Scientist: Our target is MftB, a mycofactocin system protein from Chloroflexota, and the binder is a nanobody.

The target sequence is: MACRLADRVRVRKESWGLLFYLPARHRVCFVKSRDWLYPRHFDGTWTPGDIAADVARRTALPVEKVERCLYPLTDRLKKDRVITDEVR

The starting nanobody is: EVQLVESGGGVVQPGRSLRLSCAASGFTISSYTMHWVRQAPGKGLEWIGNIKRDGSTKYNPSLKSLVTISRDDSTNTLYLQMNSLRAEDTAIYYCAREDKDRGFLYLYYWGKGTLVTVSS

Here is the predicted structure of the unmutated complex.
């Protein structure tokens, strides 16, 4: 299932990672992802596997190494309702 | 329940100094790397620096000479000392806890911020 921002959540690229703004909860969260992640990854068209493949291509790292770092993060973002894989 | 409450903001004149506090509850601050970040009006989020579990600090190079981060473990409180304040330092200042997720640094627990306005 493709990842997308949860309702009303916004994301912004910063020089050192991604800032997620969660106005309904008066909260922000930040992921220090450097150049791995971009807002487009959470537009509803990328699965976690698609994101991992993109990162592996750009970094020349084995996709398995990227998945080991990325999947716990996407799982945490879903747990915290920052992103969702549900269809609207 | 993890909570972070920033305080010490207000209106100050340029050139003055100000110390911000971040009271932590629900966890021990010396067990985590703690961060200060800020957001000026109309600007993106800017990292100020951190203090690690062993007390060592790291700063944004552009702010290094102007800021100092410290912590008081007995009161579970994080501090940001800012010197020689300028109008461009007007911002909401946040403290945040670095959670230990595999692969990435994840700052989920933040305070609500304290506003610093530097105005002549």
């Amino acid at each position: 299932m493709a990842c997308r921002l949860a309702d009303r959540v916004r994301v912004r690229k910063e020089s050192w990672g991604l800032l997620f703004y969660l106005p309904a909860r008066h909260r922000v969260c930040f992921v220090k992802s450097r150049d791995w992640l971009y807002p487009r990854h959470f537009d509803g068209t990328w699965t976690p596997g698609d994101i991992a493949a993109d990162v592996a291509r750009r970094t020349a790292l084995p996709v398995e190494k990227v998945e080991r770092c990325l999947y716990p993060l996407t799982d945490r973002l879903k747990k915290d309702r920052v992103i969702t894989d549900e269809v609207r | 329940e993890v909570q972070l409450v920033e305080s010490g903001g207000g209106v100050v004149q340029p050139g003055r100094s100000l110390r911000l506090s971040c009271a932590a509850s629900g966890f021990t601050i010396s067990s985590y790397t703690m961060h200060w970040v800020r957001q000026a009006p109309g600007k993106g989020l800017e990292w100020i620096g951190n203090i690690k579990r062993d007390g060592s600090t790291k700063y944004n190079p552009s702010l290094k000479s102007l800021v100092t981060i410290s912590r008081d473990d007995s009161t579970n409180t994080l501090y940001l000392q800012m010197n020689s304040l300028r109008a461009e330092d007007t911002a909401i200042y946040y403290c945040a806890r670095e959670d230990k997720d595999r692969g990435f640094l994840y700052l989920y627990y933040w305070g609500k911020g304290t506003l610093v306005t530097v105005s002549s």

Where do they meet?

Colleague: At a site combining target strands, including Arg27 through Lys32, a helix carrying Leu73, Arg76 and Asp80, and loop residues such as Trp16. The nanobody uses its CDR3 loop and part of its framework. Numbering is sequential along each chain, with no antibody scheme. Every structure here, and every gain, loss or tie, is computed rather than measured. Each mutant is compared with the parent, the best design up to that point.

Scientist: Binder Leu107 rests against target Phe30, and their backbones share a hydrogen bond. How would you describe the impact of Leu107→Ile on binding?

Colleague: Negative, most likely. The mutant has no reliable predicted placement, so its contacts are unknown. Isoleucine branches closer to the backbone, which may crowd this spot despite its similar size.

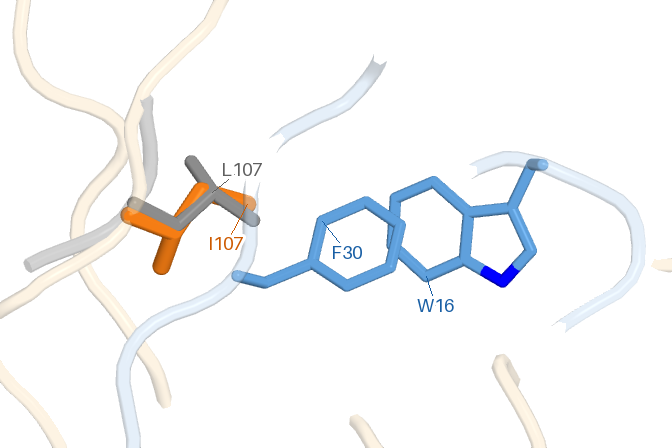
Leu107→Ile, with the old side chain gray, the new one orange, and target Trp16 and Phe30 blue. In every panel, a dashed line is a polar contact in that particular model; the discussion ignores those that don't recur across predictions.

Scientist: Binder Asp101 only grazes target Arg76. Does Asp101→His cost us anything in binding?

Colleague: No cost; predicted binding holds. Histidine lies against Arg76 and hydrogen-bonds to it, perhaps just making up for the lost negative charge. A tie leaves the parent in place.

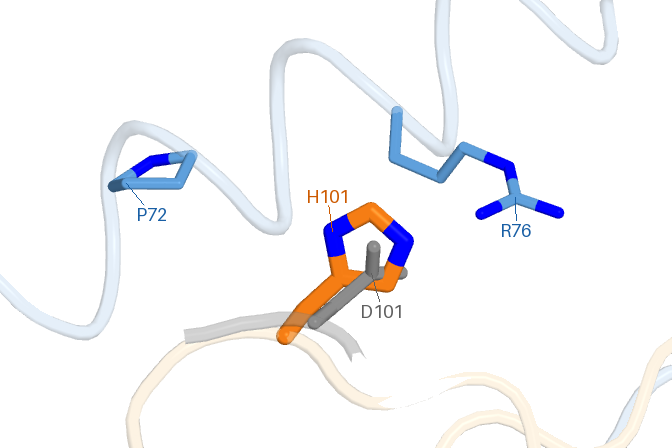
Asp101→His beside target Pro72 and Arg76.

Scientist: Binder Tyr106 contacts target Cys29, Val31, Arg76 and Leu77, and hydrogen-bonds to Asp80. If you tried Tyr106→Ala, what would you anticipate?

Colleague: A decline in predicted binding, with no dependable structure. A methyl group presumably cannot fill the ring's space between strand and helix, and it offers no hydrogen bond.

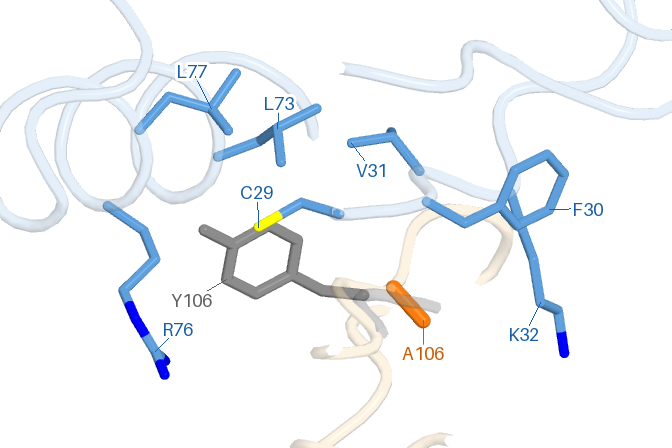
Tyr106→Ala among target Cys29, Val31, Arg76 and Leu77.

Scientist: Does Tyr106→Gln, replacing the same ring and its bond to target Asp80, strengthen or weaken the complex?

Colleague: Weakens it, by prediction, and the binding geometry is uncertain. Glutamine can form hydrogen bonds, but probably lacks the broad nonpolar face that suits target Val31 and Leu77.

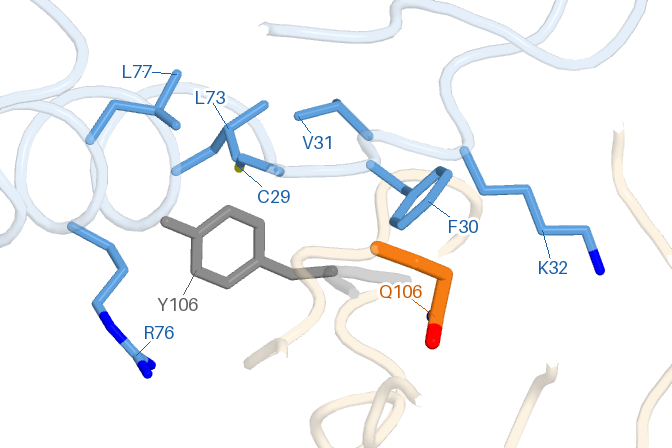
Tyr106→Gln among target Cys29, Val31, Leu73 and Leu77.

Scientist: Binder Arg102 leans on target Pro72, while binder Tyr109 brushes target Arg27. How would you describe the impact of Arg102→Lys with Tyr109→Arg?

Colleague: Negative, most likely, with no trustworthy contacts to inspect. The new arginine might repel target Arg27, but neither mutation can be blamed separately.

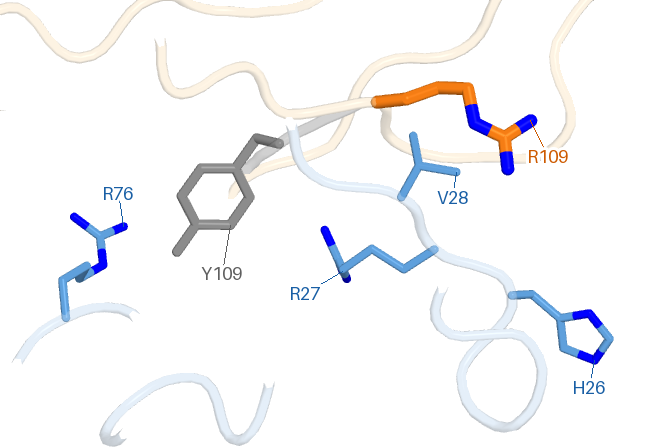
Tyr109→Arg, overlaid on the parent's pose, near target His26, Arg27 and Val28.

Scientist: Binder Tyr108 touches target Arg27, Cys29 and Asp80, with a backbone hydrogen bond to Arg27. Does Tyr108→Arg cost us anything?

Colleague: No, binding is expected to hold, and the parent stays. Arginine meets target Asp80 in a salt bridge but also sits near the positive Arg27. Attraction and repulsion may roughly cancel.

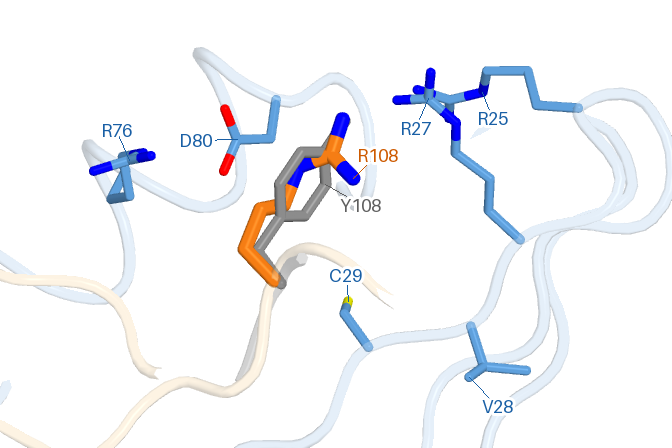
Tyr108→Arg with target Arg27, Cys29 and Asp80.

Scientist: Binder Leu105 lies against target Lys32, their backbones hydrogen-bonded. What would you anticipate from Leu105→Trp together with Tyr106→Glu, at the ring that bonds to target Asp80?

Colleague: A predicted decline, and no clear arrangement emerges. Glutamate would bring negative charge near Asp80 and into nonpolar surroundings, a plausible penalty, though this pair alone cannot separate the two mutations.

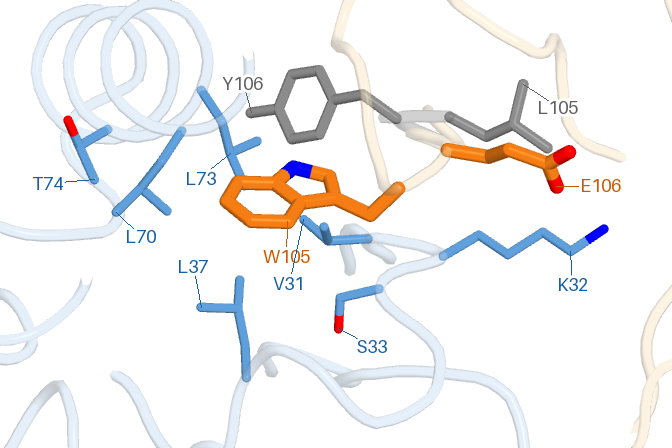
Leu105→Trp and Tyr106→Glu, overlaid on the parent's pose, near target Val31, Lys32 and Leu73.

Scientist: Binder Tyr106 also sits between two residues that pair with the target's backbone. Does Tyr106→Pro strengthen or weaken the complex?

Colleague: It is predicted to weaken it, leaving the contacts unresolved. Proline gives up the aromatic ring, like the other replacements here, and its constrained backbone may also disturb the neighboring pairing.

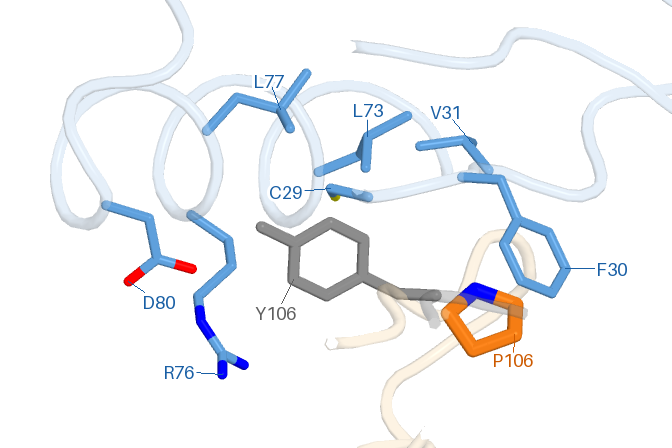
Tyr106→Pro near target Phe30, Val31 and Asp80.

Scientist: Back to binder Tyr108, against target Arg27, Cys29 and Asp80. How would you describe the impact of Tyr108→His?

Colleague: Negative, most likely. Without a credible structure I can only infer that the smaller ring offers neither tyrosine's surface nor arginine's reach and steady charge.

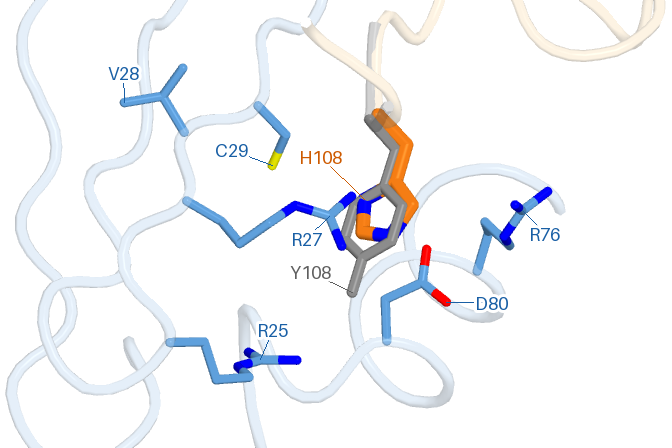
Tyr108→His near target Arg27, Cys29 and Asp80.

Scientist: Binder Phe104 nestles among target Val31, Ser33, Trp36, Cys69, Leu70 and Leu73. Does Phe104→Tyr, combined with Tyr108→Arg beside target Asp80, cost us anything?

Colleague: Yes, predicted binding drops, and the mutant cannot be placed with confidence. Tyr108→Arg alone is neutral, so suspicion falls on Phe104→Tyr, at least in this combination. Its added hydroxyl may fit poorly in a largely hydrophobic pocket.

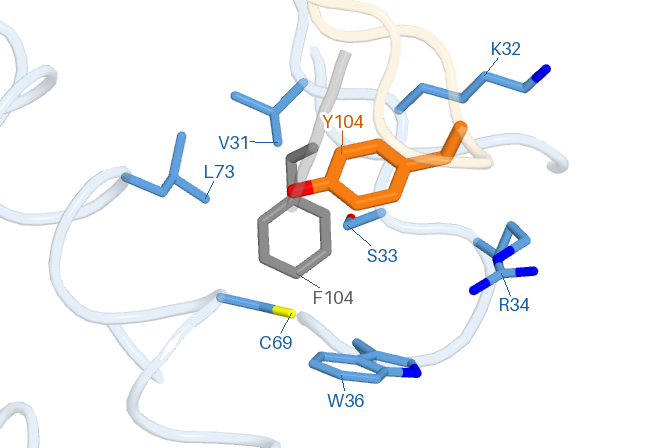
Phe104→Tyr, overlaid on the parent's pose, among target Val31, Trp36, Cys69 and Leu73.

Scientist: If you tried Leu105→Trp alone, where leucine meets target Lys32, what would you anticipate?

Colleague: Essentially no change in predicted binding, so it isn't kept. Tryptophan preserves the Lys32 contacts and reaches target Trp16, while binder Phe104 loses touch with target Leu70, possibly an even trade. That points to Tyr106→Glu as the likelier problem in the earlier pair.

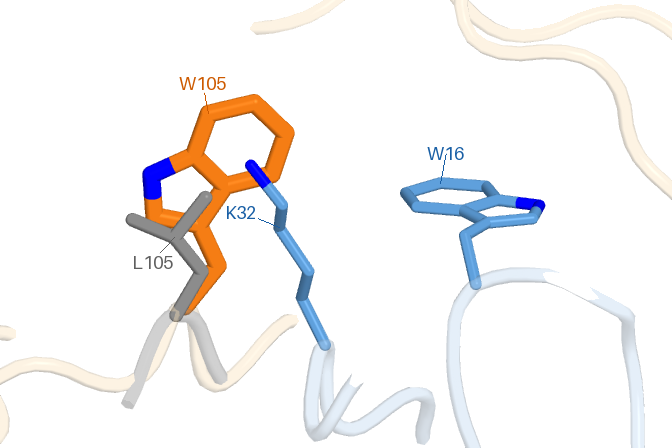
Leu105→Trp with target Trp16 and Lys32.

Scientist: And Leu105→Val, at that same contact with target Lys32? Does it strengthen or weaken the complex?

Colleague: Strengthens it greatly in the predictions, and this mutant becomes the parent. Valine makes the same packing contact and backbone hydrogen bond, so the contacts don't explain the gain. Its preference for an extended backbone might steady the pairing with the target strand. If so, the benefit is local, since similarly branched isoleucine fares worse at binder position 107.

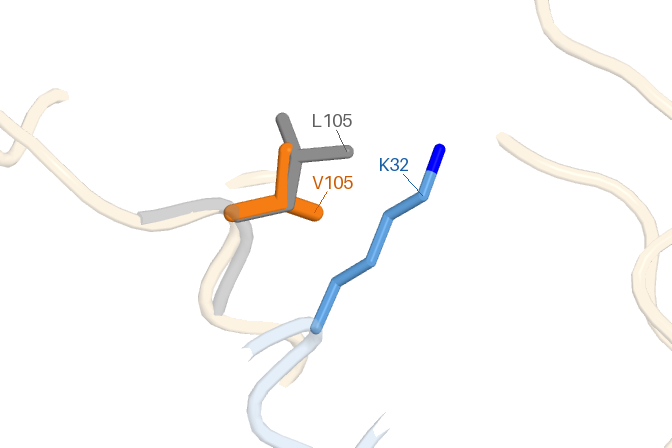
Leu105→Val beside target Lys32.

Scientist: With Val105 in the binder, how would you describe the impact of Phe104→Glu, where the ring occupies the pocket around target Val31, Trp36 and Leu73?

Colleague: Strongly negative, most likely, with no convincing bound structure. Burying a carboxylate means stripping away its water, and this mostly nonpolar pocket probably offers little in return.

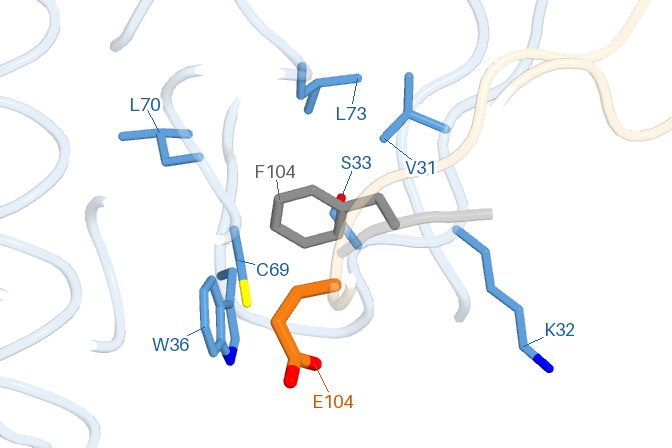
Phe104→Glu, overlaid on the parent's pose, among target Val31, Trp36, Leu70 and Leu73.

Scientist: Binder Tyr108 still spans target Arg27, Cys29 and Asp80. Does Tyr108→Val cost us anything?

Colleague: Yes, a great deal of predicted binding. Valine touches only Cys29, the backbone hydrogen bond to Arg27 disappears, and binder Trp110 loses contact with target Val28. The side chain seems too short to hold this end of the loop against the target.

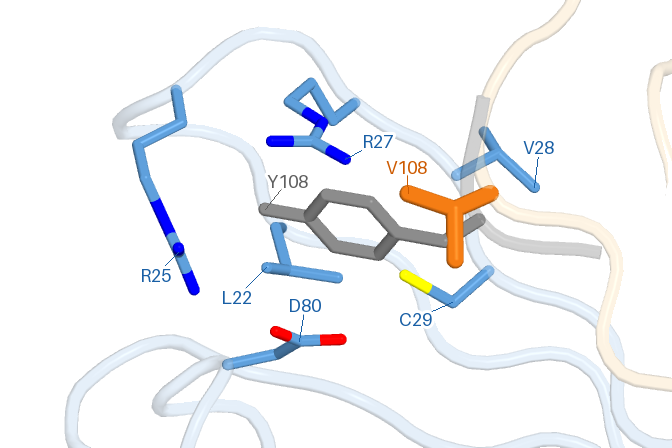
Tyr108→Val near target Arg27, Val28, Cys29 and Asp80.

Scientist: Starting from those same tyrosine contacts, what would you anticipate from Tyr108→Trp?

Colleague: An improvement in predicted binding, and Trp108 joins Val105 in the parent. It keeps tyrosine's partners and the backbone hydrogen bond, and adds target Leu22, Arg25 and Val82. The larger ring system appears to cover surface that tyrosine leaves unused.

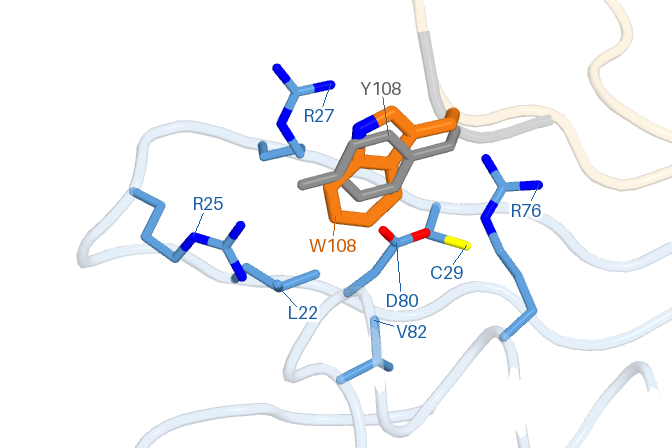
Tyr108→Trp among target Leu22, Arg25, Arg27, Asp80 and Val82.

Scientist: Binder Trp108 now covers that patch, including target Leu22 and Val82. Does Trp108→Met strengthen or weaken the complex?

Colleague: Weakens it, as modelled. Methionine retains the backbone bond to target Arg27 and packing with Cys29 and Asp80, but loses the wider coverage. Binder Tyr109 settles against Arg27, apparently without compensating. A thin, flexible chain is probably a poor substitute for a broad ring.

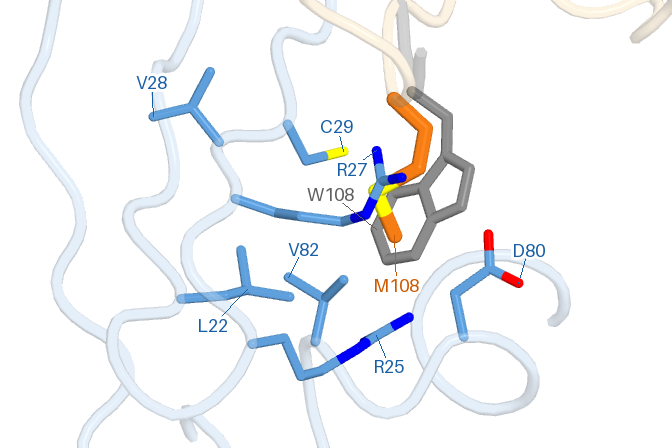
Trp108→Met among target Leu22, Arg27, Cys29, Asp80 and Val82.

Scientist: In this parent, binder Arg102 only skims target Arg68, Cys69 and Pro72. How would you describe the impact of Arg102→Tyr?

Colleague: Negligible, most likely, and the parent is unchanged. Tyrosine makes only glancing contact with Cys69 and Pro72, although binder Asp99 gains packing against target Arg76. Position 102 seems too peripheral for this swap to matter.

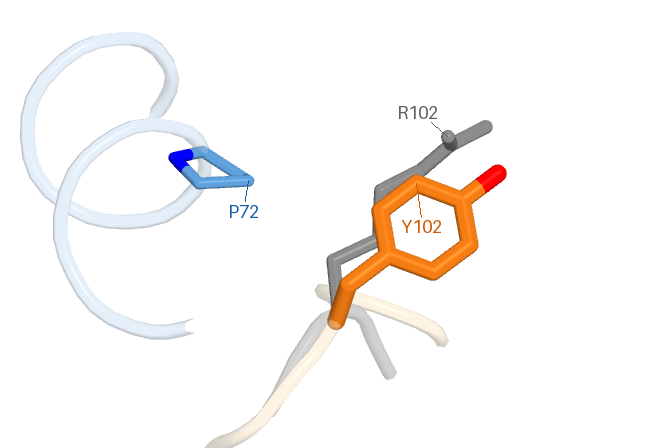
Arg102→Tyr beside target Pro72.

Scientist: Binder Tyr106 now touches target Cys29, Val31, Leu73, Arg76 and Leu77, and still hydrogen-bonds to Asp80. Does Tyr106→Trp cost us anything?

Colleague: Yes, predicted binding falls sharply. Tryptophan keeps those packing partners but loses the bond to Asp80. An aromatic ring alone looks insufficient: the site probably needs tyrosine's shape and the placement of its hydroxyl.

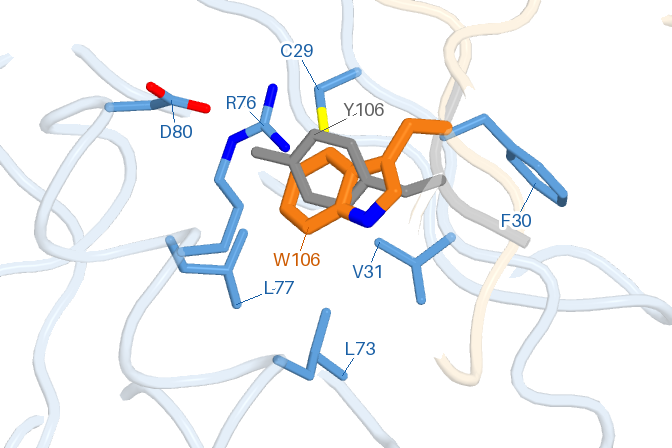
Tyr106→Trp among target Val31, Leu73, Arg76, Leu77 and Asp80.

Scientist: Binder Asp101 has no persistent target contact here, and binder Arg102 just brushes target Arg68, Cys69 and Pro72. What would you anticipate from Asp101→Val with Arg102→Thr?

Colleague: A predicted improvement, and both are carried forward. Val101 rests on target Leu73 and Arg76, while Thr102 grazes Cys69. Binder Asp99 and Phe104 gain packing with target Arg76 and Leu70, respectively, and binder Leu45 loses target Phe30. Added nonpolar contact along the helix may help, but the credit belongs to the pair.

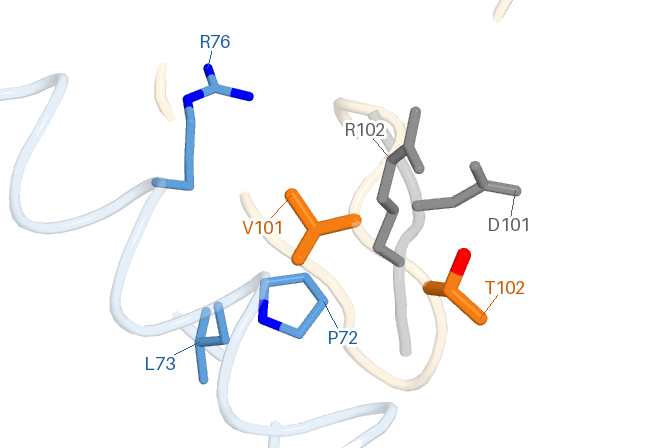
Asp101→Val and Arg102→Thr near target Pro72, Leu73 and Arg76.

Scientist: Which design ranks highest overall?

Colleague: The one carrying Asp101→Val, Arg102→Thr, Leu105→Val and Tyr108→Trp. Its predicted binding is far better than the starting nanobody's, and its interface is modelled with confidence.

Its sequence is: EVQLVESGGGVVQPGRSLRLSCAASGFTISSYTMHWVRQAPGKGLEWIGNIKRDGSTKYNPSLKSLVTISRDDSTNTLYLQMNSLRAEDTAIYYCAREDKVTGFVYLWYWGKGTLVTVSS

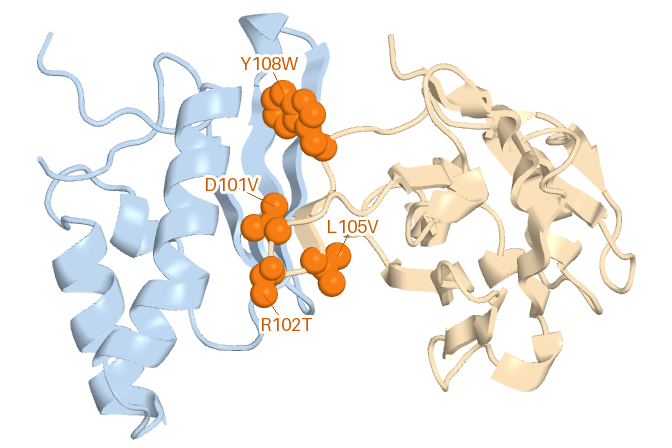
The whole final complex, with the target pale blue, the binder pale orange, and side chains that differ from the start as orange spheres.

Scientist: So what does this target want from a binder?

Colleague: The predictions favor a CDR3 that pairs its backbone with target Phe30 and Lys32, using leucine at binder position 107 and valine at 105, and presents three distinct aromatic side chains. Binder Phe104 fills the hydrophobic pocket by target Trp36 and Leu73. Binder Tyr106 bridges strand and helix while bonding to target Asp80. Binder Trp108 spreads out to target Leu22 and Val82.

Around that core, they favor binder Val101 and Thr102 together. Binder Asp99 forms a salt bridge with target Arg76, and framework Val37, Leu45 and Trp47 gather around target Trp16, though no mutant tests those residues.

They argue against tyrosine or glutamate at binder position 104, isoleucine at 107, small side chains at 108, and every replacement tried for Tyr106. Each ring has to suit its own site: the same change from tyrosine to tryptophan is predicted to help at 108 and to hurt badly at 106.